User: The target is DOPA 4,5-dioxygenase, with this sequence: MSSDRLMPSKFEAPVRSYDVHVYFFHTDEENTKIAMELRDEIIRTFPDMIVYKLWTSPIGPHPVGMFEVDLKTPAEFALFVPWLNLRRRGLSALIHPNTGFPLLDHTQNALWLGEKFPLITSCLQQEDDHYGF

The starting nanobody, numbered sequentially along its chain, is: EVQLVESGGGLVQPGGSLRLSCAASGFTSRILEIGWFRQAPGQEREFVALIVPNKGPTDYSDSARGRFTISRDNAKNTVYLQMNSLKPEDTGVYFCAADVTHPLGPYEDFDYWGQGTQVTVSS

Computed backbone of the complex, before any changes:
Amino acid sequence: MSSDRLMPSKFEAPVRSYDVHVYFFHTDEENTKIAMELRDEIIRTFPDMIVYKLWTSPIGPHPVGMFEVDLKTPAEFALFVPWLNLRRRGLSALIHPNTGFPLLDHTQNALWLGEKFPLITSCLQQEDDHYGF
Amino acid sequence: EVQLVESGGGLVQPGGSLRLSCAASGFTSRILEIGWFRQAPGQEREFVALIVPNKGPTDYSDSARGRFTISRDNAKNTVYLQMNSLKPEDTGVYFCAADVTHPLGPYEDFDYWGQGTQVTVSS
């Protein structure tokens, strides 16, 4: 019995992956420390996941500080999302797919853990395929 | 092994412009960040700009913001630093750096570094 019937190796089209953004109030030192410690815990717990730098100022659609975790496969999604929901230390998280339509992915297609934040959506109206690097 | 090759440095008058290029090759893992740093003689290396090439976000030092623009051409695995309104204080060797592991700090723990390109701003 192949494990692919229970846990496929890739997401069903049009979903190519999920991005997870963990938010923190970047102007508050204690909140920033909480985010740094959570990020370190994620890296230790999931050494094969892609975890990006911690941003201490708003960038792109994100209204406060955040760091990002990329979920490349359904197995990574299944491991990380339930874990994060119980260990996010009160921080909110956005979980959105990458389908080729960034605005929809950050709004109608988005999942939230904790309090939903209003995103700065003006920068999301162009498709952007990041390839190379 | 990751190799970074800078180009585009030179001599320019104050108020002038230069465009630096950083071509990346030899990576087997995703490059998480590419940054530009500079070093004047007798001084510590300082952060200038960075980009997260797979995602697009950029960040700048206070001295670069508004004058310098970092950009990417992912098809060529190349990052650019457009430097406008150059001042004598911008003189130094400019290094490209890349991080392929989880960044632990904002700007000091880059894994790979280029050899640098000289920028000289003088009248």

Expert: All structures and binding changes discussed here are computed predictions, not experimental observations.

User: What does E33->Q in the binder's CDR1 do?

Expert: It is expected to reduce affinity. E33 rests against target K53, while the mutant has no reliably modelled binding position. Glutamine is similar in size but neutral, so losing a negative charge beside the lysine may be the cause. The starting design remains the parent.

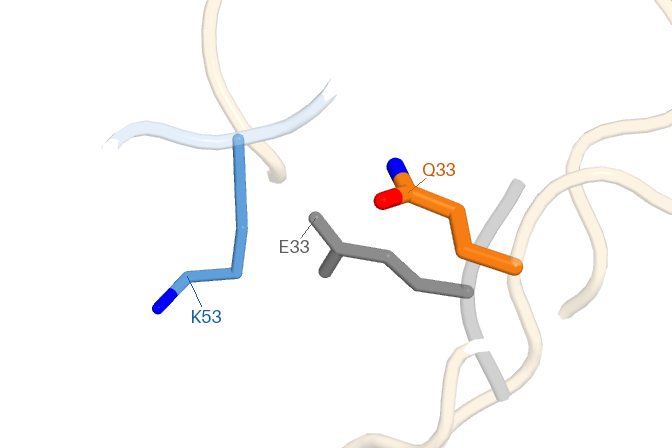
Binder E33->Q is shown beside target K53, with the old side chain gray, the new one orange and the target residue blue. Only one of the repeated predictions is pictured each time, with dashes for its possible hydrogen bonds; the text follows the consensus of the predictions, so the two can differ.

User: What about L50->W in CDR2?

Expert: Predicted binding is reduced, so L50 stays. This leucine also lies against target K53, and with tryptophan the arrangement of the complex becomes uncertain. The double ring may be too bulky for the space.

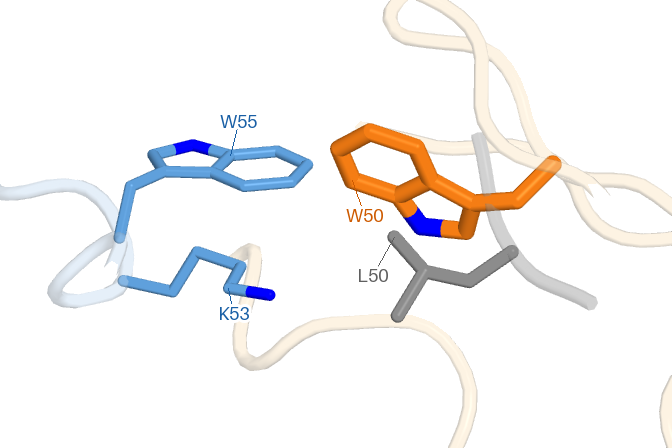
Binder L50->W appears with target K53 and W55.

User: And P103->Y in CDR3?

Expert: This replacement is also expected to reduce affinity and is dropped. P103 contacts target K53, and its backbone hydrogen-bonds to target R39. The mutant cannot be placed with confidence, perhaps because tyrosine lacks the ring constraint with which proline shapes a loop.

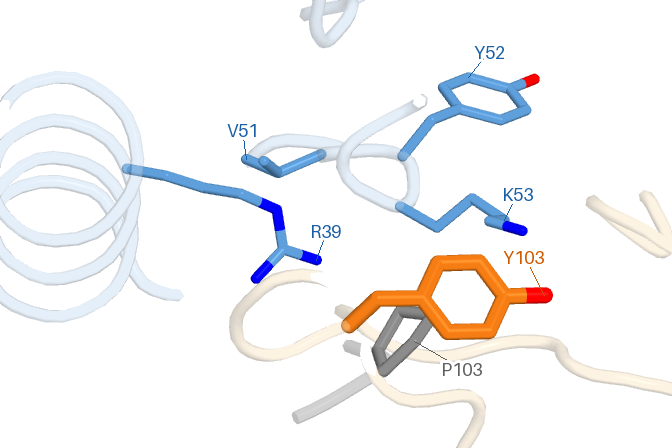
Binder P103->Y is drawn with target R39, V51, Y52 and K53.

User: How does I34->W in CDR1 fare?

Expert: Predicted binding falls, and I34 is kept. The isoleucine sits against F133, the target's C-terminal residue. No dependable complex emerges with tryptophan, which is also hydrophobic but may crowd the phenyl ring or the nanobody's own core.

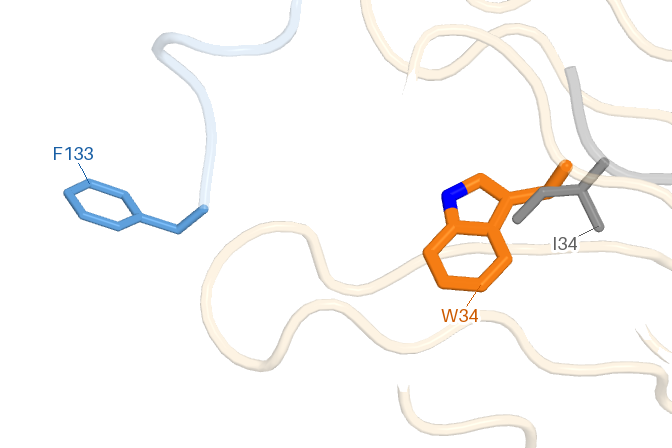
Binder I34->W is shown next to target F133.

User: What happens with N54->R in CDR2?

Expert: It is expected to enhance affinity greatly, and this mutant becomes the parent. N54 lies against target F133 and hydrogen-bonds to that residue's backbone, while its own backbone bonds to target H130. R54 only brushes target Y52, D129, H130, G132 and F133, and binder E33 loses its contact with target K53. These contacts do not explain the gain. One possibility is that the positive charge suits the nearby acidic target residues D128 and D129.

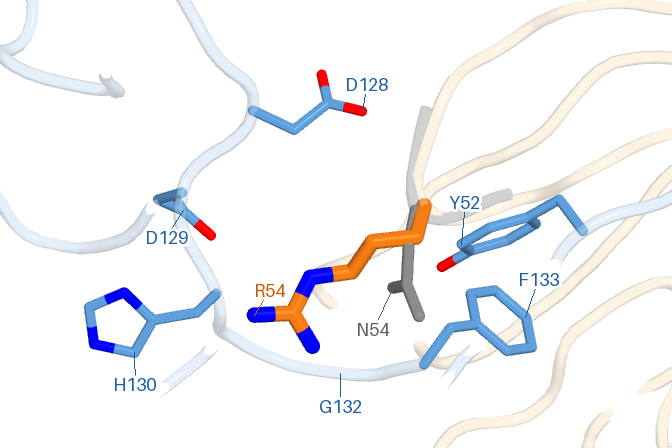
Binder N54->R appears among target Y52, D128, D129, H130, G132 and F133.

User: What does R54->D do at the same position?

Expert: Predicted binding is sharply reduced, so R54 stays. The arginine's light contacts give way to an uncertain complex. Arginine ranks above both neutral asparagine and negative aspartate, which fits the idea that this acidic stretch of the target prefers a positive neighbor.

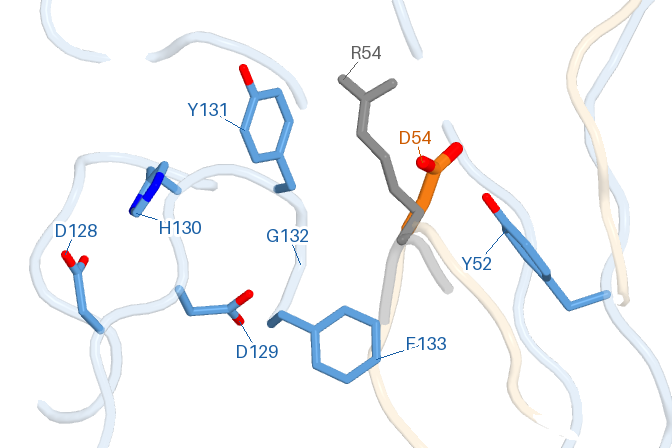
Binder R54->D is drawn with target Y52 and the stretch from D128 to F133.

User: How about P103->D in CDR3?

Expert: A large loss of affinity is expected, and the parent keeps P103. In this parent the proline only grazes target R39 and V51, yet the aspartate mutant finds no reliable placement. Since tyrosine and aspartate both do worse, proline's effect on loop shape probably matters more than its direct contacts.

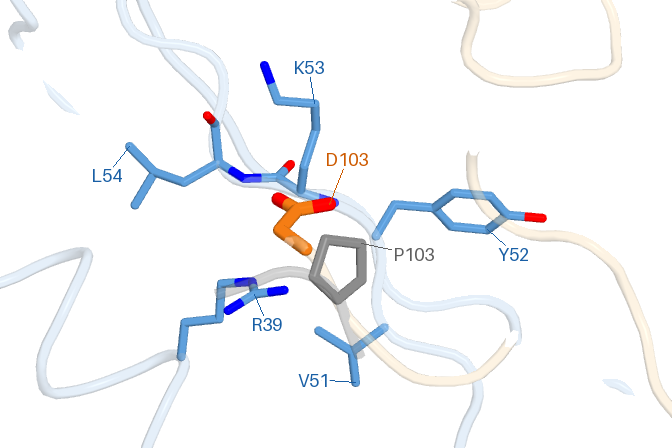
Binder P103->D is overlaid on the parent's pose, with target R39, V51, Y52, K53 and L54.

User: And P106->G, further along CDR3?

Expert: Predicted binding is improved, and the parent now carries N54->R + P106->G. Neither residue at position 106 makes a lasting contact with the target, so the contacts offer no explanation. Glycine permits backbone angles that proline forbids, which might let the loop settle more comfortably.

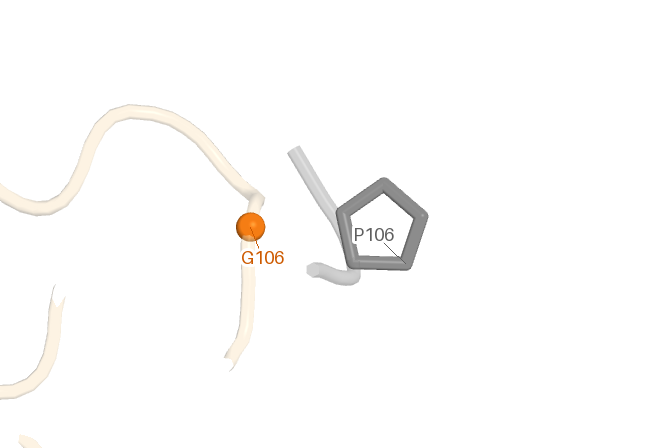
Binder P106->G is shown with the old binder overlaid on the new pose and no target residue near enough to draw.

User: What does P57->G do in CDR2?

Expert: It is expected to reduce affinity strongly and is not kept. P57 nestles against target W55 and I59, whereas the mutant has no well-defined binding position. Glycine removes both a nonpolar ring and a backbone restraint, and either loss could matter. Unlike the proline at binder position 106, this one meets the target directly.

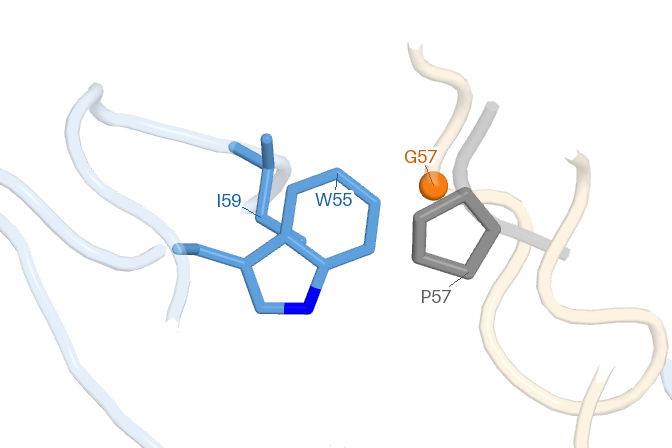
Binder P57->G appears beside target W55 and I59.

User: What about I31->D in CDR1?

Expert: Predicted binding drops steeply, so I31 remains. It presses against target F133, and their backbones share a hydrogen bond. Aspartate could in principle keep that bond, but the mutant cannot be positioned reliably. The likely cost is putting a water-loving charge where a hydrophobic side chain covers an aromatic ring.

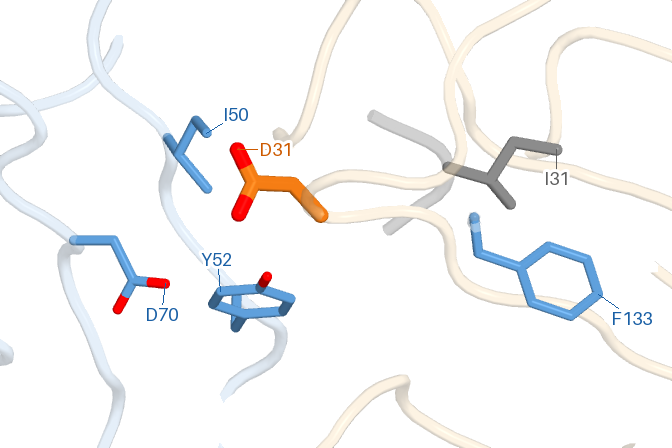
Binder I31->D is overlaid on the parent's pose, with target I50, Y52, D70 and F133.

User: How does F27->H in the same loop compare with the parent?

Expert: Its expected affinity is far lower, and F27 is retained. This phenylalanine also touches target F133, and with histidine the modelled complex is doubtful. Histidine is aromatic but smaller and more polar, which suggests that the site needs hydrophobic surface as well as a flat ring.

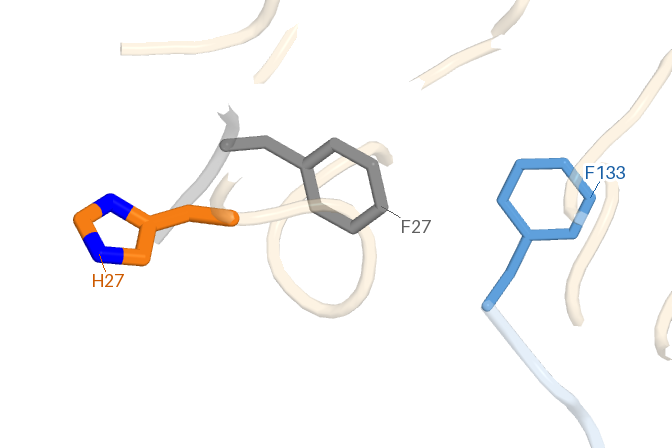
Binder F27->H is drawn beside target F133.

User: What comes of T58->W in CDR2?

Expert: Predicted binding is greatly reduced, leaving the parent as it is. T58 makes only glancing contact with target W55. A larger side chain could in theory extend that contact, but the mutant yields no convincing complex. Tryptophan may instead disturb the neighboring fit of binder P57.

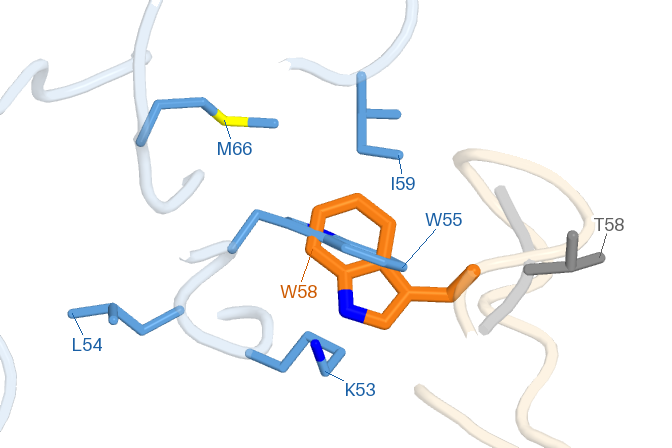
Binder T58->W is overlaid on the parent's pose, with target K53, L54, W55, I59 and M66.

User: And L104->Y in CDR3?

Expert: This replacement is expected to reduce affinity markedly, so L104 stays. The leucine lies against D40 and I43 on a target helix, while the mutant's placement is unresolved. A longer, rigid phenol side chain may fit that surface less well than a compact branched one.

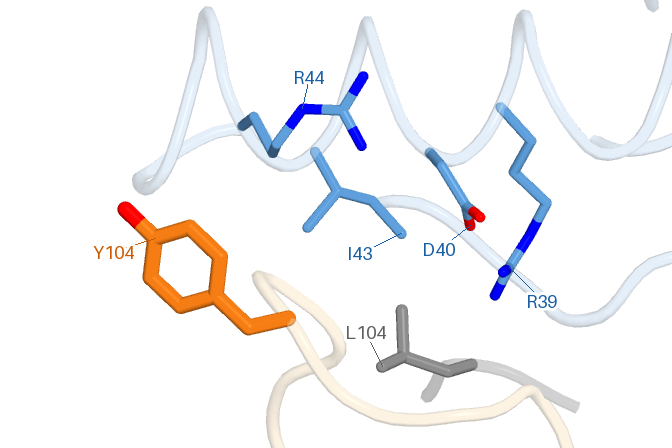
Binder L104->Y is overlaid on the parent's pose, with target R39, D40, I43 and R44.

User: What does H102->P in CDR3 do?

Expert: It is expected to enhance affinity, and it joins N54->R + P106->G in the parent. H102 contacts target I43 and V51 and hydrogen-bonds to the backbone of target M49. Proline gives up that bond but keeps the nonpolar contacts. It may suit this hydrophobic patch better, or hold the loop closer to its bound shape.

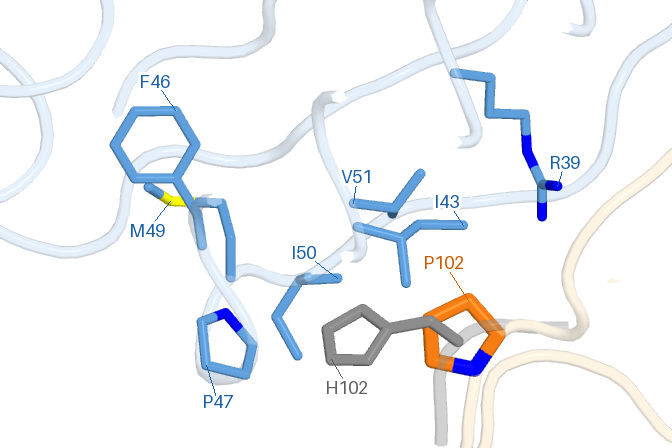
Binder H102->P appears with target R39, I43, F46, P47, M49, I50 and V51.

User: With P102 in place, how does L104->Y fare?

Expert: Predicted binding is again much reduced, and the replacement is dropped. L104 now lies across target D40, I43 and R44, whereas tyrosine keeps only the contact with I43. The loss in both parents suggests that leucine's shape matches this helix better.

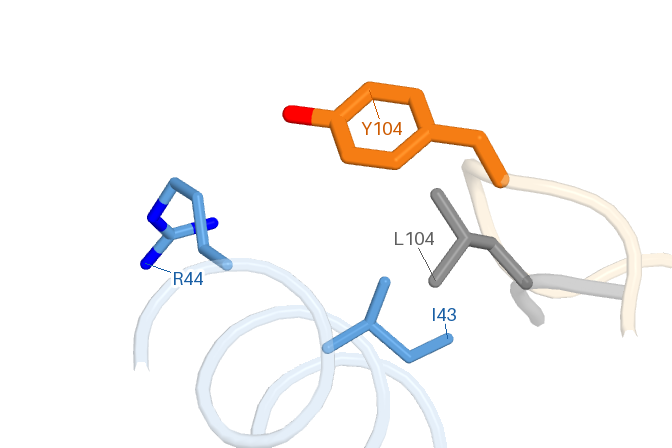
Binder L104->Y is shown with the old binder overlaid on the new pose, beside target I43 and R44.

User: Which design comes out best overall?

Expert: The mutant carrying N54->R + H102->P + P106->G does. Its predicted binding is far better than that of the starting design, and its interface is modelled with confidence.

Its sequence is: EVQLVESGGGLVQPGGSLRLSCAASGFTSRILEIGWFRQAPGQEREFVALIVPRKGPTDYSDSARGRFTISRDNAKNTVYLQMNSLKPEDTGVYFCAADVTPPLGGYEDFDYWGQGTQVTVSS

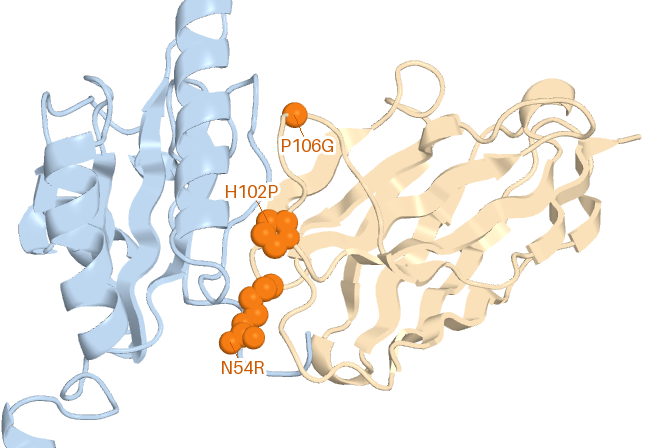
The whole final complex is shown with the target pale blue, the binder pale orange and the side chains that differ from the start as orange spheres.

User: What does this target want from a binder?

Expert: The predictions favor a snug, largely hydrophobic pocket around target F133, formed by binder F27, I31, I34, P53, N74 and V79, with N77 bonding to the target backbone. They disfavor a more polar ring at 27, a negative charge at 31 and extra bulk at 34.

Around CDR2, they favor binder L50 against target K53 and binder P57 against target W55 and I59. Arginine is preferred at binder position 54, possibly for its charge, and glutamate beats glutamine at 33 in the starting design, though neither makes a firm contact in the final one. Modelled salt bridges join binder K55 to target D19, E68 and D70, binder R30 to target D70, and binder R72 to target D128, but no mutant tests them.

In CDR3, the predictions favor P102 against target I43 and V51, P103 with its backbone bonded to target R39, L104 along the target helix, and a flexible glycine at 106. They argue against aspartate at binder positions 54 and 103, glycine at 57, and large aromatic side chains at 50, 58, 103 and 104.